User: The target is a CoA-binding domain-containing protein from Hahellaceae.

Target sequence: MSEPSLKRLLDSVETIILVGASEKQHRDSYKIMAFLLERGYEVFPVNPRLAGGELMGRPVFASITQAADHIRNQLNKSVDMVDVFRDPAHLGEVAKEAIAAGVRILWGQLGVQNAAAEAEARQAGLTVVTNQCPKIILR

Starting nanobody, numbered sequentially along the chain: QVQLQESGGGLVQAGGSLRLSCAASGSTSNILTMGWYRQAPGKQREFVAISFRRSLTYAGSVKGRFTISRDNAKNTVYLQMNSLEPEDTAVYYCNVYAGGQSYWGQGTQVTVSA

Predicted structure:
Amino acid sequence: MSEPSLKRLLDSVETIILVGASEKQHRDSYKIMAFLLERGYEVFPVNPRLAGGELMGRPVFASITQAADHIRNQLNKSVDMVDVFRDPAHLGEVAKEAIAAGVRILWGQLGVQNAAAEAEARQAGLTVVTNQCPKIILR
Amino acid sequence: QVQLQESGGGLVQAGGSLRLSCAASGSTSNILTMGWYRQAPGKQREFVAISFRRSLTYAGSVKGRFTISRDNAKNTVYLQMNSLEPEDTAVYYCNVYAGGQSYWGQGTQVTVSA
Repeated sequence: MSEPSLKRLLDSVETIILVGASEKQHRDSYKIMAFLLERGYEVFPVNPRLAGGELMGRPVFASITQAADHIRNQLNKSVDMVDVFRDPAHLGEVAKEAIAAGVRILWGQLGVQNAAAEAEARQAGLTVVTNQCPKIILR
Repeated sequence: QVQLQESGGGLVQAGGSLRLSCAASGSTSNILTMGWYRQAPGKQREFVAISFRRSLTYAGSVKGRFTISRDNAKNTVYLQMNSLEPEDTAVYYCNVYAGGQSYWGQGTQVTVSA
């Protein structure tokens, strides 16, 4: 997708499940979560080891499924996007969870891409973006 | 630097109501999130409610009974707590995310007697 098309896609997003959330300020997932919140995106961080805790004022969820259930059942909102900060080898399992959760967009961060996972997500009807950073697109 | 002042706690009978307030002062121009967490004796601190822009989020255990609201002119967040139960007994902490930092109030005690 072109950069203008990626910007329009991000402008359509309200809710973001952020996979690979970290409390460590030097990590890209920390920096991008902070950026997305500053831009007004409602971010739902996922990290099983941090679940039940707080990150940037937000409760941390154990899984994509838990976060998606919260967004739908408690907020009565759609789940727009999953933003992935995981090793590309794990994108397949994240894609399966995102498909099962009924999200619209699977977004892999810089260096997060996997041809088989991307094909599977597209076949399920998701919009797939990989090896892209919202902070670069929206700057 | 943000300073938080909580008020409104106290002792109430089951079925009663309380309203908590948390006023933020100092460097308040970049407040993104205002919300409430609570900690009951012997338990970990848990999420109660968050205000982020126009979105309000509640823990399942309080949805329908508690209402968060926000007065941006006063940089104050409120928690209206109705139909209180003994299980709501906890120290309630105001939480604010602003300027890249998370700030916590000192907490206000809410005690719900049977």

Reply: Every structure and binding outcome here comes from prediction, and none is measured.

User: Tell me whether swapping in T57S and S102T affects how the nanobody binds.

Reply: It seems to: predicted binding weakens sharply. In the parent sequence, CDR2's T57 rests against target H70 and L75, and CDR3's S102 hydrogen-bonds to target E54. The variant has no reliable placement. Removing a methyl may loosen the first contact, while adding one may crowd the second.

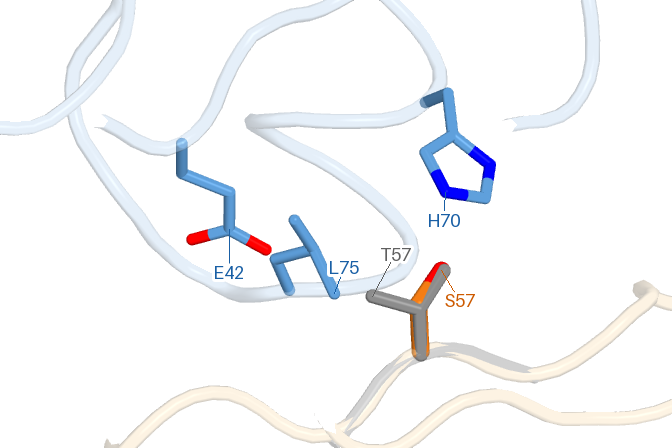
T57S on the parent's pose near target E42, H70 and L75, with the old side chain gray, the new orange and the target blue. Here and below, any dashes link polar atoms that lie close in one sampled model; the text follows the consensus of the predictions, so the two can differ.

User: Is Y58S with S102Q a gain-of-affinity change?

Reply: No, predicted affinity falls steeply. CDR2's Y58 only grazes target H70 and Q74, while S102 bonds to target E54. The variant's position is uncertain, but glutamine may be too long to reproduce serine's hydrogen bond.

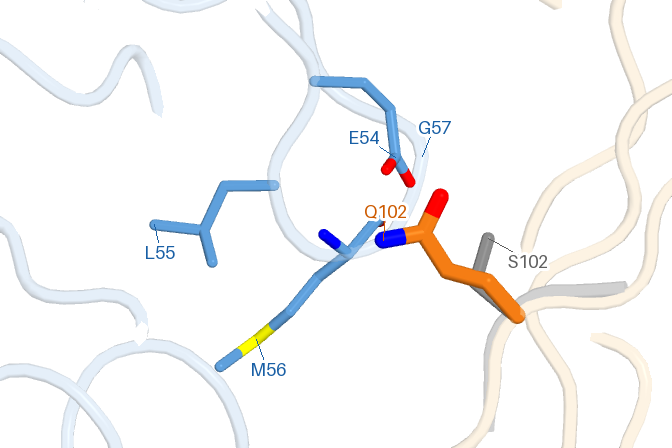
S102Q on the parent's pose, near target E54, M56 and G57.

User: Is the interaction likely to be reinforced by F52L and Y97F?

Reply: No, likely badly undermined. CDR2's F52 lies across target L37, G40, Y41 and E42, and CDR3's Y97 meets target M56. One swap removes a flat ring and the other a hydroxyl. With no dependable model of the complex, either could be responsible.

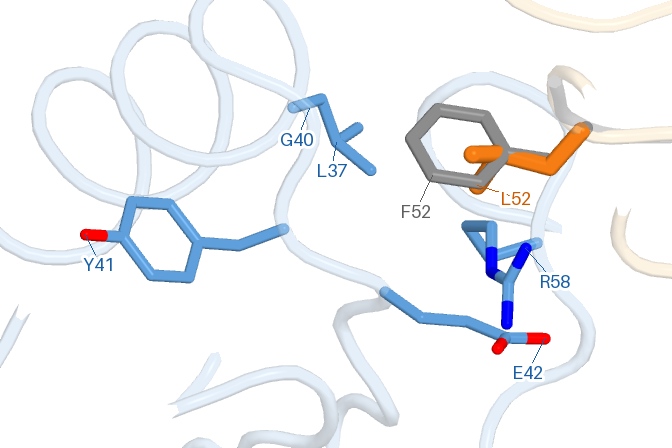
F52L on the parent's pose, near target L37, G40, Y41 and E42.

User: Do F52Y and S55P affect binding?

Reply: They seem to: predicted binding is much weaker, with no settled pose. Tyrosine keeps F52's ring but brings a hydroxyl to a close-fitting patch. Proline removes the CDR2 hydroxyl that bonds to target E42 and K77, and may also distort the loop.

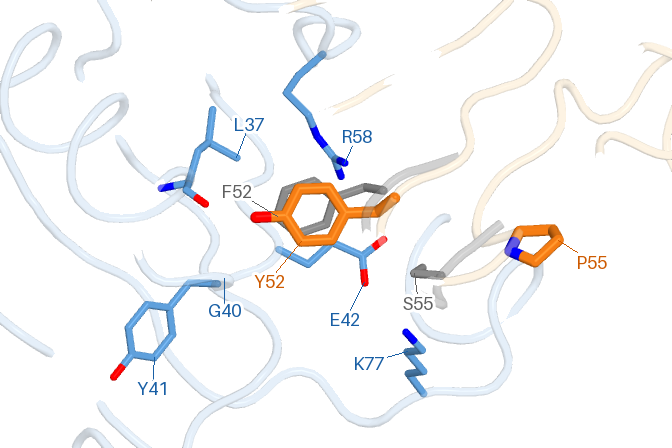
F52Y and S55P on the parent's pose, near target L37, E42 and K77.

User: Do I50P and R53T bring a gain in affinity?

Reply: No, a large loss is predicted. In the parent's CDR2, I50 leans on target P59 and R53 on target G40. The variant cannot be placed reliably. Proline lacks a backbone NH and may disrupt the strand leading into the loop.

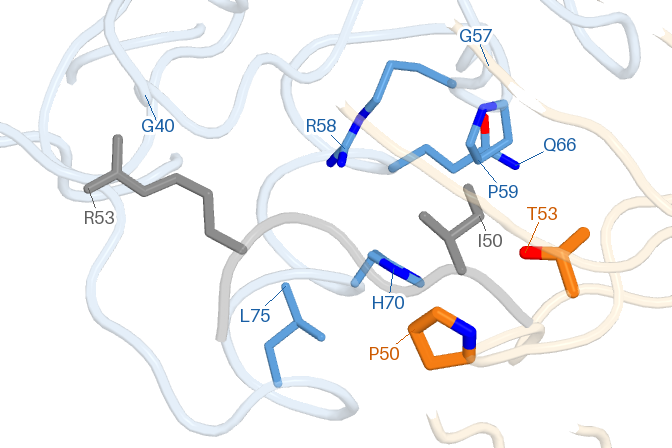
I50P and R53T on the parent's pose, near target G40, R58 and P59.

User: Are R53Y and Y97D likely to reinforce the interaction?

Reply: No, they likely undermine it severely, and the binding arrangement becomes unclear. A rigid ring replaces the flexible arginine by target G40. Aspartate puts a charge where Y97 covers target M56, plausibly a poor match for that nonpolar side chain.

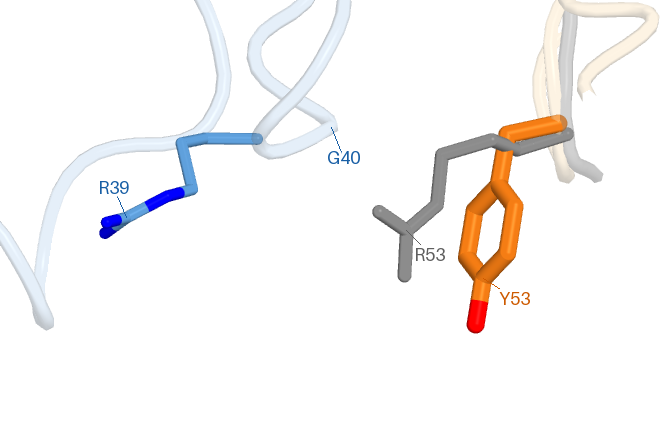
R53Y on the parent's pose, near target R39 and G40.

User: Tell me whether L32Y and N95I affect binding.

Reply: They seem to: predicted binding drops greatly. CDR1's L32 sits against target helix residues L37 and E38, and CDR3's N95 skims target E54 and G57. Tyrosine may be too bulky and isoleucine too nonpolar, though no trustworthy pose is available to confirm either idea.

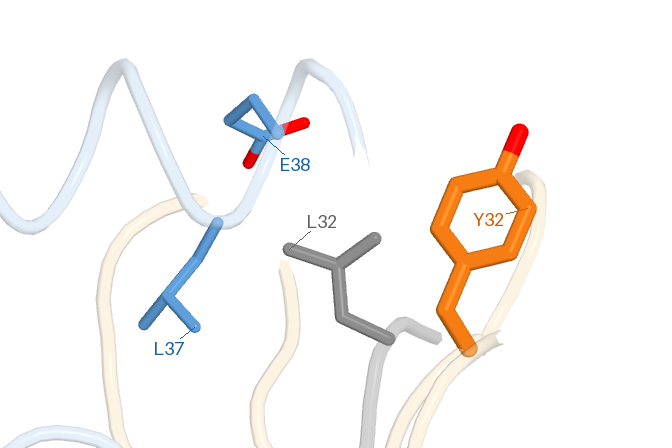
L32Y on the parent's pose, near target L37 and E38.

User: Does affinity rise with S55R and Y58N?

Reply: No, it is expected to fall a long way, with no clear docking. Arginine could pair with target E42, but S55 also bonds to target K77, which might repel it. Asparagine meanwhile removes the ring that brushes target H70 and Q74.

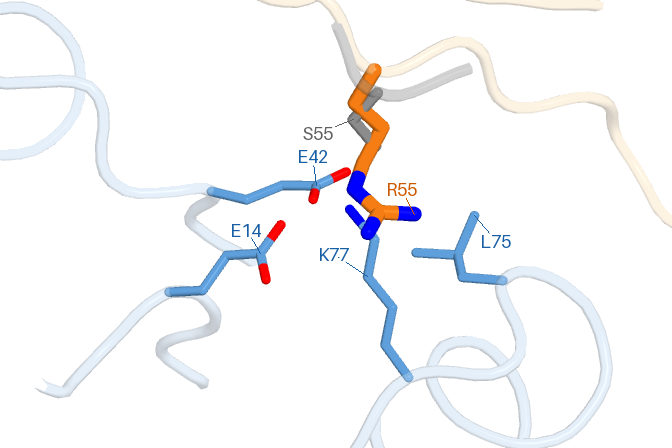
S55R on the parent's pose, near target E14, E42, L75 and K77.

User: Is the interaction likely to be reinforced by L56R and T57I?

Reply: Yes, likely reinforced, and this variant becomes the parent sequence. CDR2's position 56 makes only glancing contact with target L75, before and after. I57 keeps threonine's partners, target H70 and L75, and its larger nonpolar surface may suit them better. The swaps come together, so neither can take sole credit.

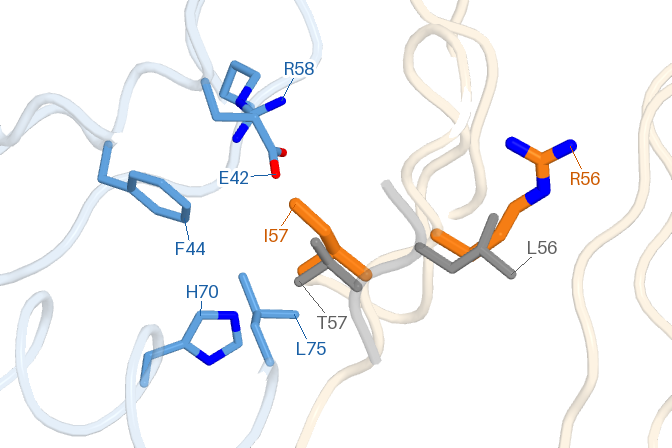
L56R and T57I, near target F44, H70 and L75.

User: Do I57S and S102T affect this parent's binding?

Reply: They seem to: predicted binding weakens drastically, leaving no credible pose. Serine gives up I57's bulk against target H70 and L75, and threonine alters the partner of target E54. The same two residues appear together earlier, so their effects remain entangled.

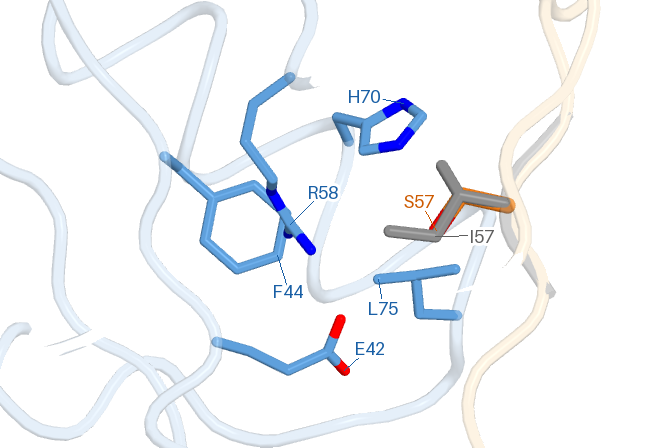
I57S on the parent's pose, near target F44, H70 and L75.

User: Is L32D with R53K a gain-of-affinity change?

Reply: No, predicted affinity is far lower, and the placement is doubtful. Lysine preserves the positive charge by target G40. Aspartate, however, trades leucine's nonpolar contact with target L37 for a negative charge beside target E38, which may repel it.

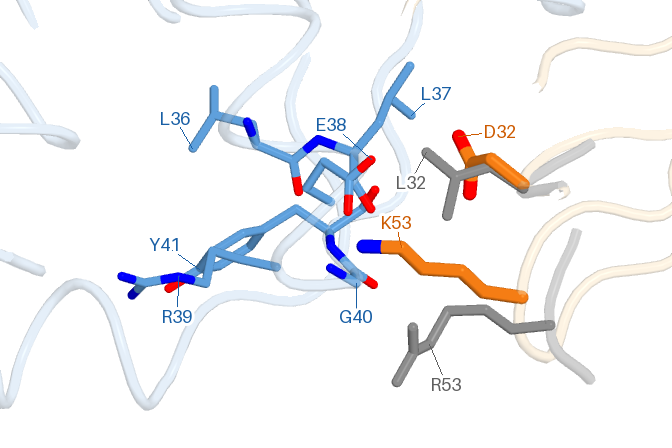
L32D and R53K on the parent's pose, near target L37, E38 and G40.

User: Are Y58G and Y97S likely to strengthen the interaction?

Reply: No, likely to weaken it greatly. Two rings disappear, one lightly touching target H70 and one resting on target M56. The new contacts are uncertain, but serine probably leaves M56 uncovered, and glycine may loosen CDR2.

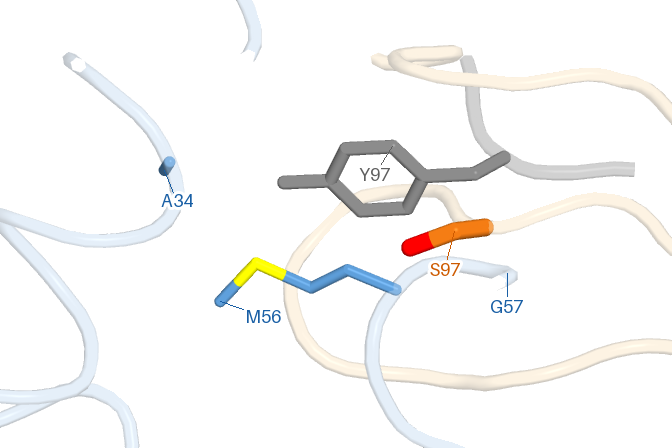
Y97S, near target A34, M56 and G57.

User: Tell me whether F52W and R56N affect binding.

Reply: They seem to: predicted binding is much poorer. Yet W52 still meets target L37, G40, Y41 and E42, and N56 grazes target L75 as arginine does. Binder S55 gains a hydrogen bond to target K77, while binder L32 loses contact with target E38. These small shifts don't explain so large a drop.

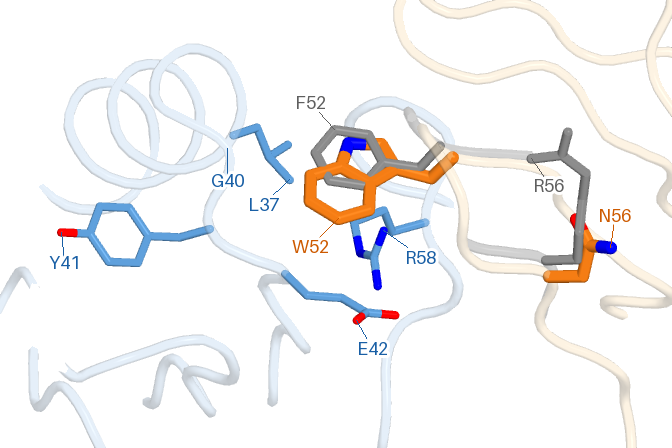
F52W and R56N, with target L37, G40, Y41 and E42.

User: Do L32I and N95D raise affinity?

Reply: No, a steep decline is predicted, without a convincing pose. Isoleucine changes the shape presented to target L37 and E38. N95 lies against target E54 in this parent, so aspartate could bring two negative charges together.

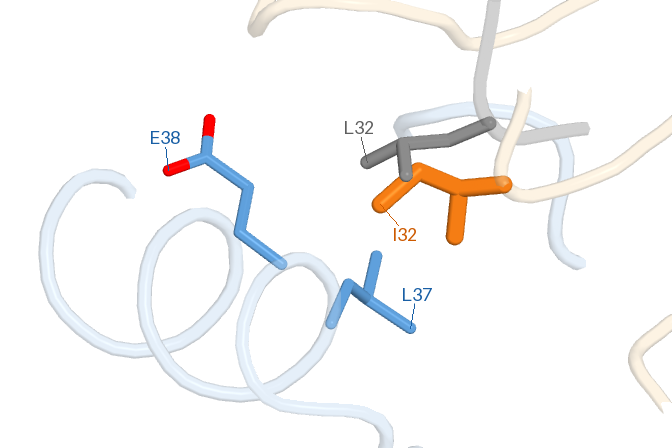
L32I, near target L37 and E38.

User: Is the interaction likely to be reinforced by I50Y and S55N?

Reply: Yes, likely greatly reinforced, making this the new parent sequence. Where I50 contacts target R58, Y50 spans target E42, R58 and P59 and hydrogen-bonds to E42. N55 retains serine's bond to E42 and adds contact with target L75.

Elsewhere, binder T33 gains a bond to target R58. Binder K63 loses its bond to the backbone of target Q74, but I57 now touches Q74 and the backbone of Y58 bonds to it. The pair may seat CDR2 more fully, though their separate contributions are unknown.

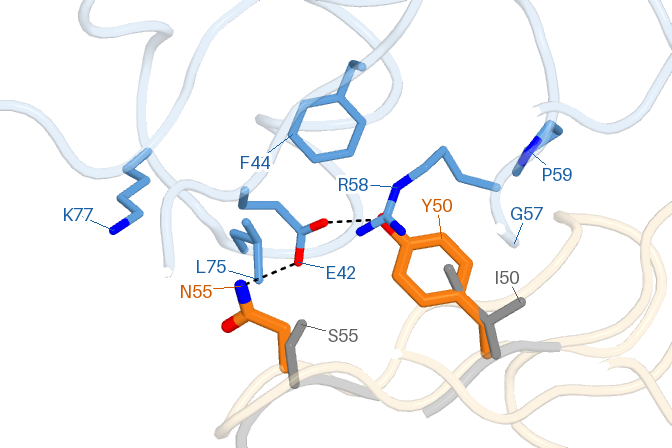
I50Y and S55N, among target E42, R58, P59 and L75.

User: Do L32F and F52Y affect binding?

Reply: They seem to: predicted binding deteriorates sharply, and the pose is unresolved. Both parent residues touch target L37, with L32 also reaching E38 and F52 covering G40 through E42. Enlarging both may overcrowd this shared patch.

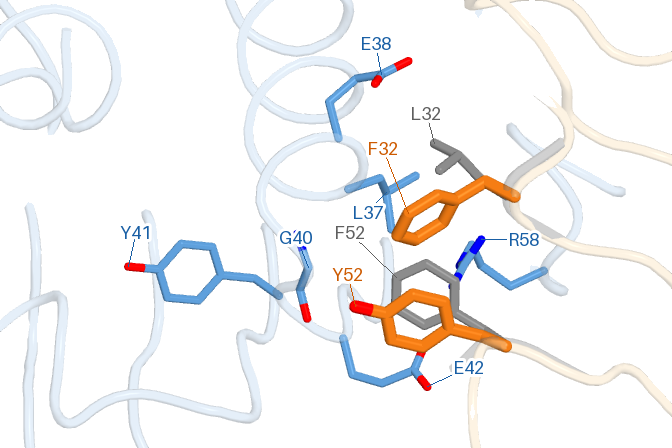
L32F and F52Y on the parent's pose, near target L37, E38 and G40.

User: Is Y58D with Y97H a gain-of-affinity change?

Reply: No, predicted affinity is greatly reduced, with no reliable placement. Y58 bonds to target Q74 through its backbone, which aspartate could also do, so that contact offers little explanation. Histidine is smaller and more polar than Y97 and may suit target M56 less well.

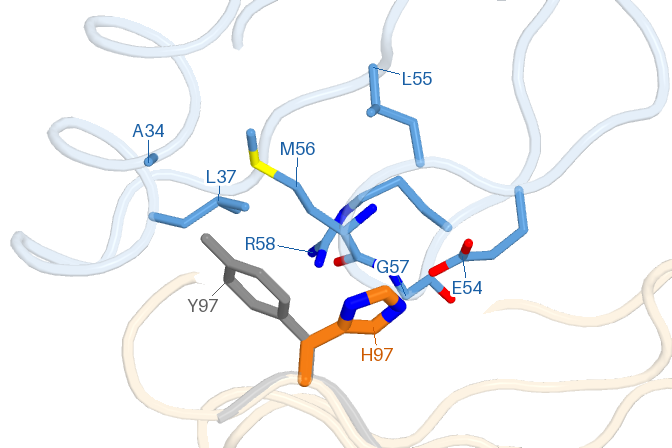
Y97H on the parent's pose, near target A34, L37 and M56.

User: Are T33S and I57G likely to reinforce the interaction?

Reply: No, they likely undermine it, though the loss is more moderate. In CDR1, S33 still touches target G57 and bonds to its backbone, but lacks threonine's bond to target R58. Binder G57 only skims target H70 and Q74, losing isoleucine's contact with L75.

Binder Y50 leaves target E42 for a bond and contact with H70, perhaps moving into the vacated space. Framework Y37 loses its bond to target G57, while framework F47 gains a backbone bond to target G52. The new contacts apparently don't make up for the old.

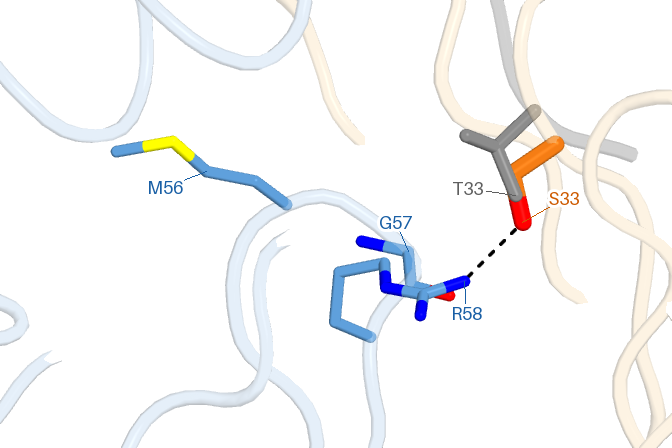
T33S, near target M56, G57 and R58.

User: Which design comes out best, and what does this target want?

Reply: The best carries I50Y, S55N, L56R and T57I. It has a confidently modelled interface and is predicted to bind far better than the start.

Final sequence: QVQLQESGGGLVQAGGSLRLSCAASGSTSNILTMGWYRQAPGKQREFVAYSFRRNRIYAGSVKGRFTISRDNAKNTVYLQMNSLEPEDTAVYYCNVYAGGQSYWGQGTQVTVSA

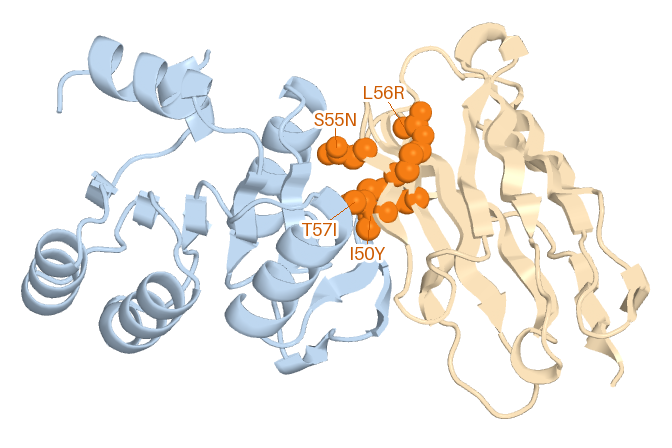
The final complex, with the target pale blue, the binder pale orange and the changed side chains as orange spheres.

The predictions favor a CDR2 that combines broad packing with neutral hydrogen bonding. Tyrosine at 50 and asparagine at 55 share target E42, phenylalanine at 52 covers target L37 and G40 through E42, and isoleucine at 57 lies against target H70, Q74 and L75. R56 is retained but makes little contact.

Around these, they favor keeping binder L32 against the target helix, T33 bonded to target R58, R53 by target G40, Y58 beside target Q74 and Y97 on target M56. Binder Y37, N95, S102 and W104 surround target E54, while framework F47 and K63 meet target P59 and N73, respectively.

They disfavor variants that put acids beside target E38 or E54, introduce proline at 50 or 55, shrink 57 to serine or glycine, or replace L32, F52, Y58, Y97 or S102. Because every swap comes paired with another, these are cautions about combinations rather than verdicts on single residues.